# Nanobody mutations against a carboxymuconolactone decarboxylase-like protein

The target, an alphaproteobacterial carboxymuconolactone decarboxylase-like domain-containing protein: MVAVDLGRYILKFSYGDVFSTPGLDIKSRELASVAALTARGTMAHEMPLKVHVQGALNTGATRQEVSEAILHMLPYAGFSRVQSAMALAGEVFSQQ

The starting nanobody (VHH): EVQLVESGGGLVQAGGSLRLSCVASGIIVEKELLAWYRQPPGNERDWVATIYKDRTEEADSVKGRFTVSRDNAKNTLYLQMNSLEPEDTATYYCWDVLKLIWGQGTLVTVSS

Co-folded model of the target and the binder:
Amino acid sequence: MVAVDLGRYILKFSYGDVFSTPGLDIKSRELASVAALTARGTMAHEMPLKVHVQGALNTGATRQEVSEAILHMLPYAGFSRVQSAMALAGEVFSQQ
Amino acid sequence: EVQLVESGGGLVQAGGSLRLSCVASGIIVEKELLAWYRQPPGNERDWVATIYKDRTEEADSVKGRFTVSRDNAKNTLYLQMNSLEPEDTATYYCWDVLKLIWGQGTLVTVSS
Repeated sequence: MVAVDLGRYILKFSYGDVFSTPGLDIKSRELASVAALTARGTMAHEMPLKVHVQGALNTGATRQEVSEAILHMLPYAGFSRVQSAMALAGEVFSQQ
Repeated sequence: EVQLVESGGGLVQAGGSLRLSCVASGIIVEKELLAWYRQPPGNERDWVATIYKDRTEEADSVKGRFTVSRDNAKNTLYLQMNSLEPEDTATYYCWDVLKLIWGQGTLVTVSS
């Protein structure tokens, strides 16, 4: 819990102007972050993905919306990265 | 209720073959993102193979030896395992990736 919150805090501190532009709502930003981190790969970066999955849920995304954002990366990142991200998302879902 | 039930595991000598089955209920396997994983004794689960629509992919460690497939009429996922090695010894699981549903697993033991 504390580590997840700290990760979000550090990111918002460093990139707050990007996160606060007026055209994109916070739920959409969280889902975009989940998608980007899925495509990048999660081996070295498990906590950032989990932070943004939790952020998406906290801002109104459903489990289905999170899962489909991850699946959407299949054409760009392949099965392995999608599967790994889904496993991590599942850990976050089980903690709700 | 979604259920996945694996079968076909057993003891086999190195160089042998097995075919694993995963019978599904509560989903239509033709439409699902389905994967085989394996867990060697005392280790984490490792990806083996995935099928989605008309696409399949096998992990590098098993490519050319293992083939994932499905029979839509029987609503069943298969893993054909050839040229088995002792390192293939594991409990094999099928996984519905997006629904996060795992089967109970089937044990494969490959003797040297």

The site was a helical, largely hydrophobic surface of the target. The nanobody's CDR1 and CDR2 gathered around target Phe79, while its CDR3 lay across target Leu71, Gln83, Met86, Ala87, Gly90 and Phe93. Binder Tyr37 and Thr50 both hydrogen-bonded to target Gln83.

All structures and outcomes here were predicted by computation, and none was measured. Each step mutated the best design so far, called the template, and was compared with it. Numbering is sequential along each chain and follows no antibody scheme.

## Step 1: L100P

The mutation under evaluation was L100P, and the result was a far looser predicted binder than the template. Leu100, in the binder's CDR3, had rested against target Met86, Gly90 and Phe93. With proline, no reliable complex emerged. Proline has less reach than leucine and constrains the backbone, so it may have both uncovered this patch and distorted the loop.

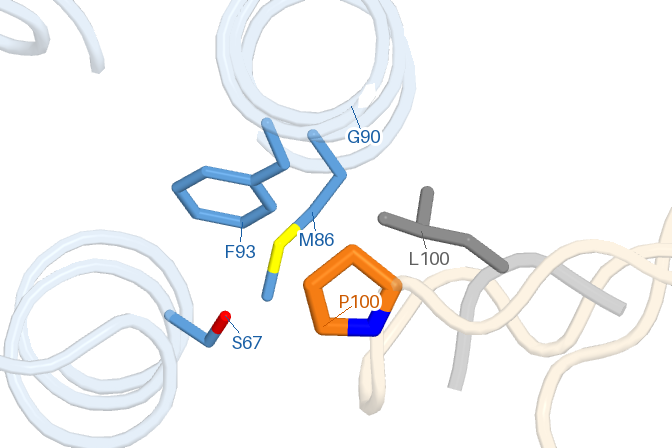
L100P beside target Met86, Gly90 and Phe93, with the old side chain in gray, the new one in orange and target residues in blue. Here and below, any dashes link polar atoms that lie close in one sampled model; the description keeps to bonds found in a majority of the models.

## Step 2: L98F

When L98F was introduced, the predicted complex was much weaker. Binder Leu98, also in CDR3, had packed against target Leu71 and Met86, and the variant could not be placed with confidence. Phenylalanine is hydrophobic too, which suggests that its larger, rigid ring was a poor shape for this spot.

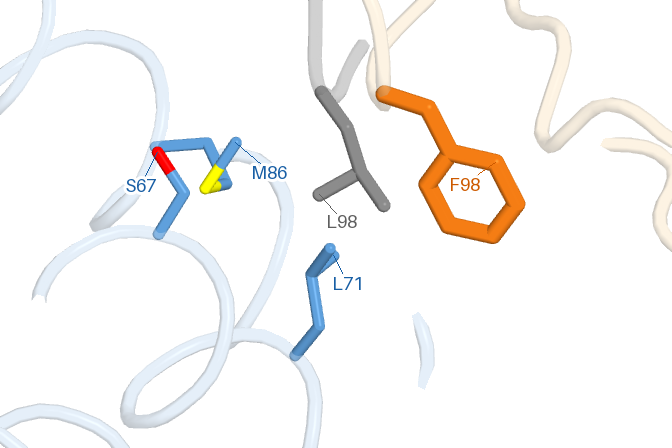
L98F with target Ser67, Leu71 and Met86.

## Step 3: L33F and L100Y

With L33F and L100Y, the binder was predicted to hold the target far less firmly. Its CDR1 Leu33 had touched target Phe79, and its Leu100 had covered Met86, Gly90 and Phe93. Both leucines became bulkier aromatics, and the binding position became uncertain. Either change could have been responsible.

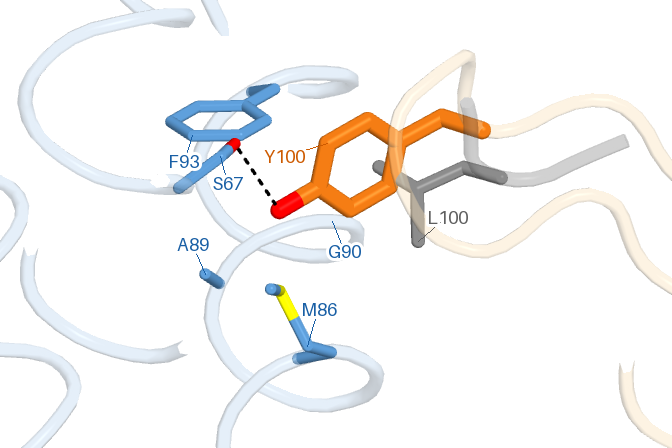
L100Y with target Met86, Gly90 and Phe93.

## Step 4: A35I and T56A

Introducing A35I and T56A brought a steep decline in predicted binding. Binder Ala35 in CDR1 had only grazed target Gln83, as Thr56 in CDR2 had grazed Phe79. Such light contacts do not explain why the variant lacked a dependable pose. Isoleucine might have crowded the space beside Gln83, but it was not tested alone.

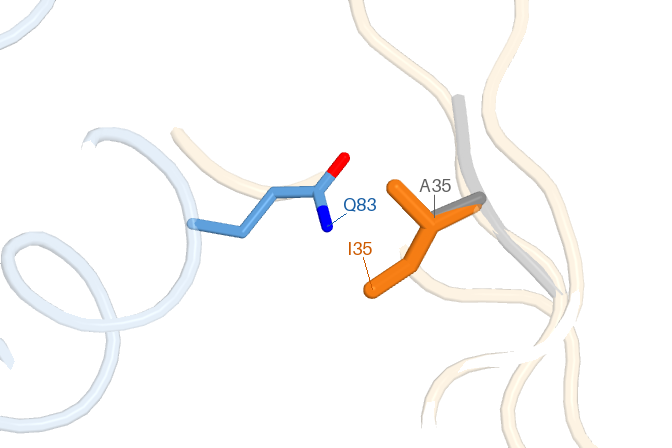
A35I near target Gln83, with the variant overlaid on the template's pose.

## Step 5: T50E and L98G

The binder with T50E and L98G fell far short of the template in predicted binding. Its CDR2 Thr50 had packed against target Phe79 and Gln83 and hydrogen-bonded to the latter. Glutamate put a longer, charged group there, while glycine removed the side chain that had met target Leu71 and Met86. Either could account for the absence of a convincing complex.

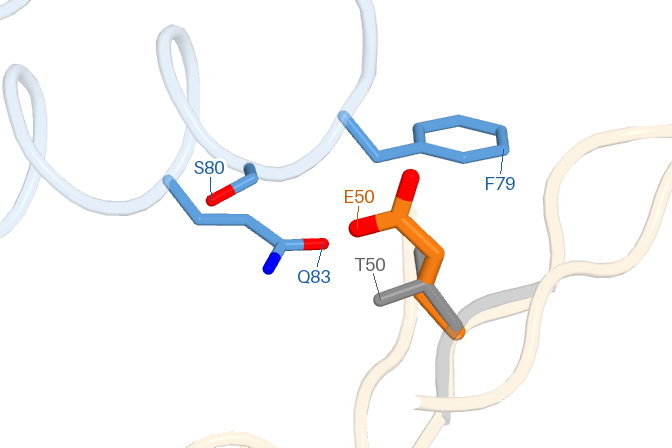
T50E among target Phe79, Ser80 and Gln83, superimposed on the template's pose.

## Step 6: Y52V

This step evaluated Y52V, which gave a much looser predicted binder than the template. The ring of binder Tyr52, in CDR2, had lain against target Leu74 and Phe79. No trustworthy pose was found with valine, which is probably too short to bridge those residues and offers no aromatic partner for Phe79.

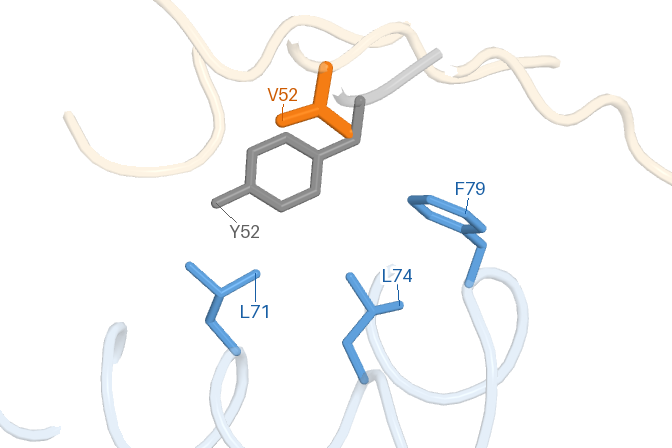
Y52V with target Leu71, Leu74 and Phe79.

## Step 7: T50W and L98N

When T50W and L98N were introduced, the modelled complex was far weaker. Tryptophan replaced the binder's small hydrogen-bonding threonine beside target Phe79 and Gln83, and asparagine brought a polar amide to the nonpolar Leu71 and Met86. The variant had no well-defined placement. Crowding and lost hydrophobic packing were both plausible causes.

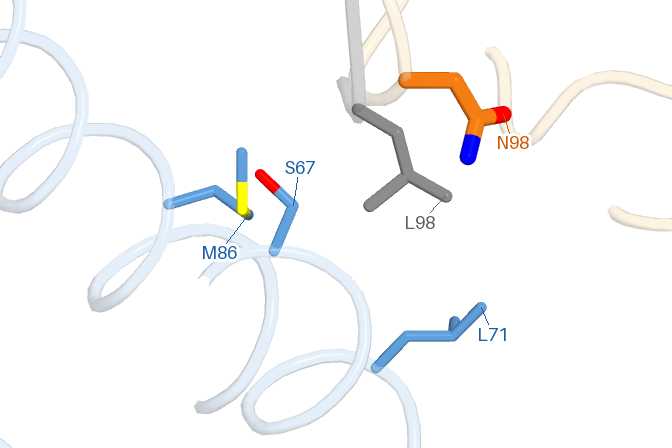
L98N near target Leu71 and Met86, shown on the template's pose.

## Step 8: E57L and L98F

With E57L and L98F, the binder's predicted hold on the target was much less firm. Binder Glu57 in CDR2 had leaned on target Phe79, and Leu98 on Leu71 and Met86, but the variant's pose was unreliable. L98F had done the same alone, so this showed only that a hydrophobic residue at 57 did not rescue it.

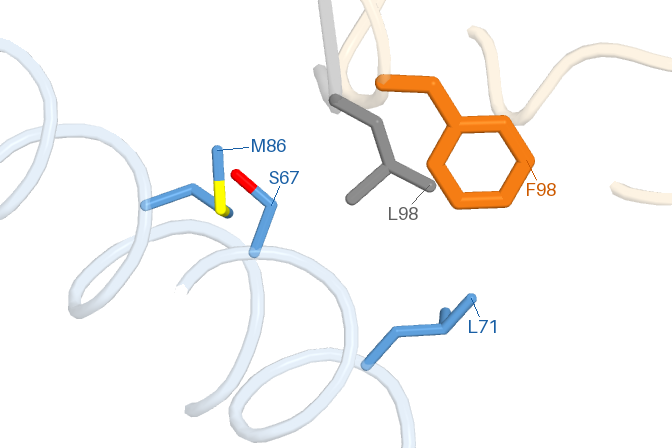
L98F beside target Leu71 and Met86, overlaid on the template's pose.

## Step 9: L98I and L100F

Introducing L98I and L100F produced a large drop in predicted binding. The two binder leucines had flanked target Met86, with Leu98 also reaching Leu71 and Leu100 reaching Gly90 and Phe93. Both replacements were hydrophobic, yet no credible complex formed. This hinted that CDR3 depended on side-chain shape, though it did not single out either position.

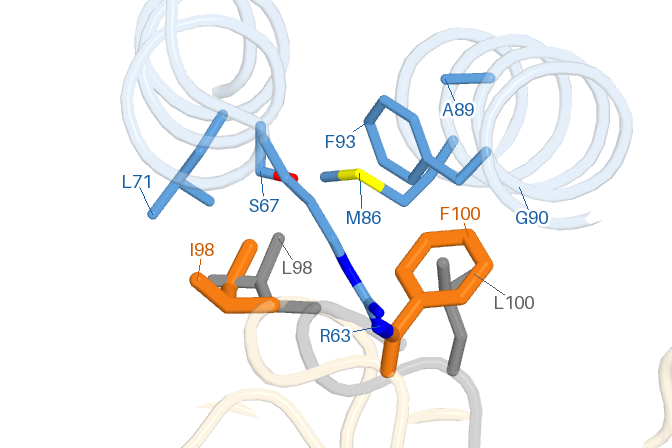
L98I and L100F with target Leu71, Met86, Gly90 and Phe93.

## Step 10: E57Q and L98F

The binder carrying E57Q and L98F underperformed the template by a wide margin in the prediction. Glutamine kept the size of the binder glutamate beside target Phe79 and removed its charge. Phenylalanine again replaced the leucine facing Leu71 and Met86, and the pose was again uncertain. L98F was enough to explain this, leaving the effect of E57Q unknown.

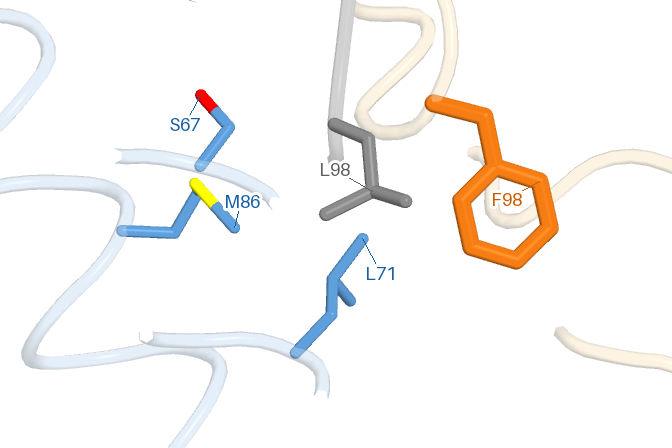
L98F next to target Ser67, Leu71 and Met86.

## Step 11: Y52W

The mutation evaluated was Y52W, and it gave a tighter predicted binder than the template. Binder Trp52 kept the tyrosine's contacts with target Leu74 and Phe79 and extended to Leu71. Framework Trp47 of the binder also came to rest on target Ser80. The broader ring probably covered more of the hydrophobic patch, consistent with the loss seen for the smaller valine. This variant became the template.

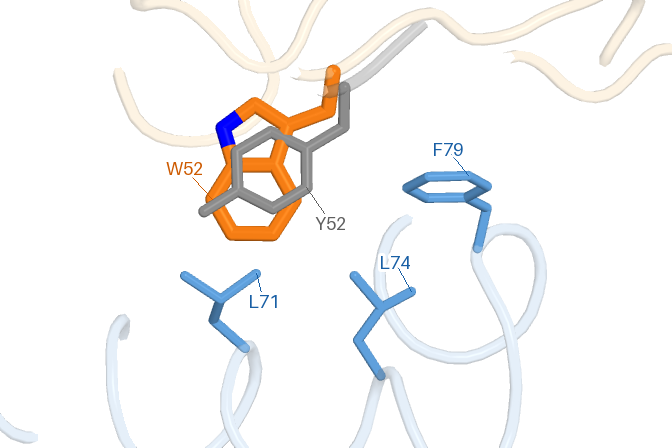
Y52W with target Leu71, Leu74 and Phe79.

## Step 12: E57V and K99D

When E57V and K99D were introduced, the predicted complex was much weaker. Binder Glu57 had packed on target Phe79, whereas Lys99 in CDR3 had made no consistent contact. The variant could not be positioned reliably. Valine may have lacked the reach of glutamate, or the charge reversal may have unsettled CDR3, but the contacts did not settle this.

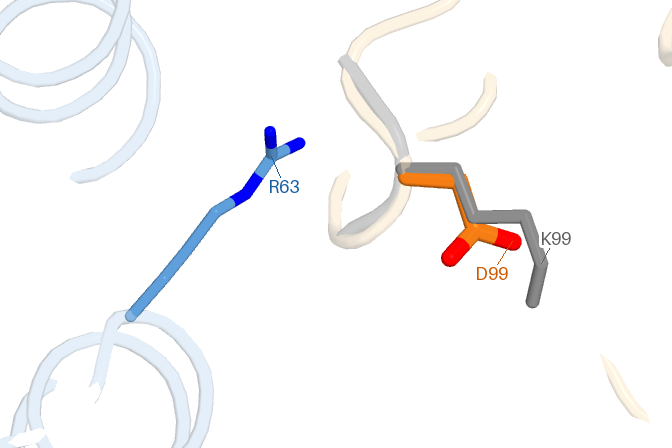
K99D near target Arg63, with the variant superimposed on the template's pose.

## Step 13: W52L and E57I

With W52L and E57I, the binder was expected to hold the target far less firmly. Its Trp52 had spanned target Leu71, Leu74 and Phe79, with Glu57 also against Phe79. Two aliphatic side chains in their place left no clear binding mode. The result echoed Y52V in pointing to a need for a ring at 52, although E57I may have contributed.

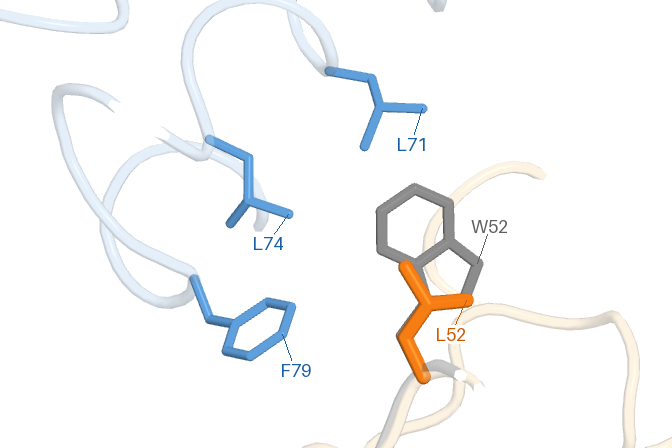
W52L among target Leu71, Leu74 and Phe79, shown on the template's pose.

## Step 14: T50S and T56S

Introducing T50S and T56S brought an improvement in predicted binding. Binder Ser50 kept the hydrogen bond to target Gln83 and the contact with Phe79, but no longer packed against Gln83. Ser56 brushed Phe79, where this template's Thr56 had made no lasting contact, and binder Trp47 gained packing on Phe79.

Each mutation removed a methyl group and kept a hydroxyl, which may have let the binder settle more closely around Phe79. Their contributions were not separated, and both were carried forward.

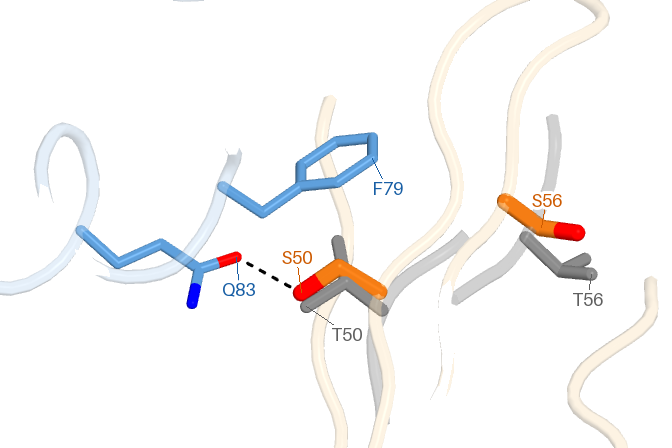
T50S and T56S with target Phe79 and Gln83.

## Step 15: L33Y and W52Y

The binder with L33Y and W52Y was predicted to outbind the template. Binder Leu33 had touched only target Phe79. Tyr33 packed against Leu71, Phe79, Val82 and Gln83, and hydrogen-bonded to both Gln83 and the backbone of Phe79. Binder position 52, now tyrosine again, retained its contacts with Leu71, Leu74 and Phe79.

The new contacts pointed to Tyr33, whose ring and hydroxyl suit a mixed nonpolar and polar surface, but neither mutation was isolated. The phenylalanine tried there in step 3 lacked that hydroxyl and also came with L100Y, so it offered no clean comparison. Both tyrosines entered the template.

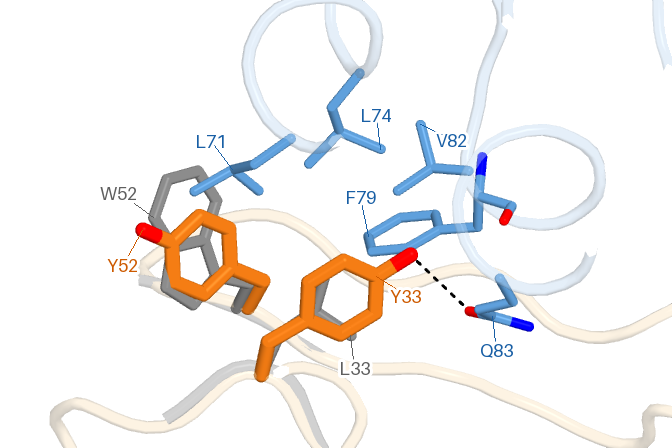
L33Y and W52Y with target Leu71, Leu74, Phe79, Val82 and Gln83.

## Step 16: I51F

This step evaluated I51F, which gave a looser predicted binder than the template. Binder Ile51 in CDR2 had just grazed target Phe79, and Phe51 made no persistent contact. So small a loss hardly explains the outcome. This position usually faces the nanobody's core, where a larger ring may have shifted CDR2. The template was kept.

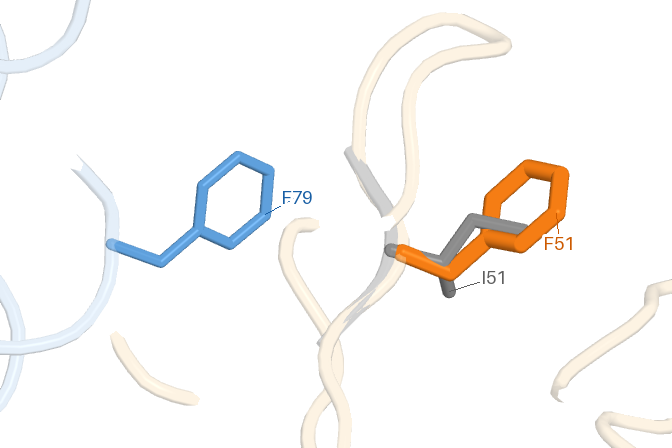
I51F near target Phe79.

## The resulting design

The best design overall came from step 15: EVQLVESGGGLVQAGGSLRLSCVASGIIVEKEYLAWYRQPPGNERDWVASIYKDRSEEADSVKGRFTVSRDNAKNTLYLQMNSLEPEDTATYYCWDVLKLIWGQGTLVTVSS

It differed from the start by L33Y, T50S and T56S, since position 52 had returned to tyrosine. Its predicted binding was far better than that of the starting nanobody, and its interface was modelled with confidence.

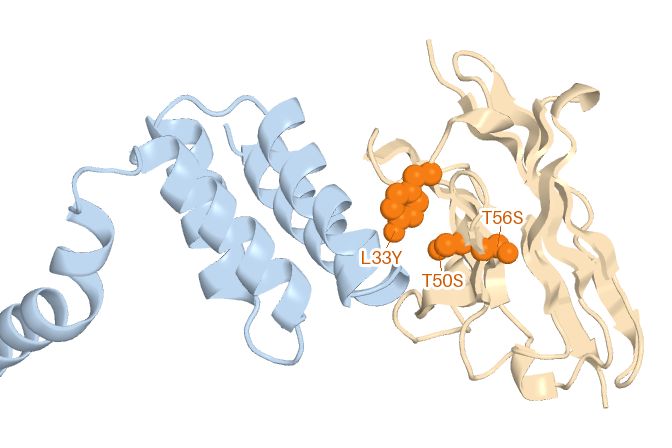
The final complex, with the target in pale blue, the binder in pale orange and side chains that differ from the start as orange spheres.

## What the target wants from a binder

The predictions favored enclosing target Phe79, which was contacted by binder Tyr33, Trp47, Ser50, Tyr52, Arg55 and Glu57. Position 52 did best with an aromatic ring, tyrosine or tryptophan, that also reached target Leu71 and Leu74.

At target Gln83, they favored hydrogen-bond partners: binder Tyr33, Tyr37 and a small hydroxyl side chain at 50. Tyr33 joined this polar network to the hydrophobic patch and also bonded to the target backbone.

In CDR3, the favored arrangement was the original one. Binder Trp95 and Val97, never varied, covered target Gln83, Met86 and Ala87, while leucines at 98 and 100 fitted against Leu71, Met86, Gly90 and Phe93.

The clearest things to avoid, each predicted to weaken binding alone, were proline at binder position 100, phenylalanine at 98, valine at 52 and, less severely, phenylalanine at 51. Bulk or charge at 50, isoleucine at 35, aspartate at 99 and replacements of Glu57 appeared only in unfavorable pairs, so the case against them was weaker.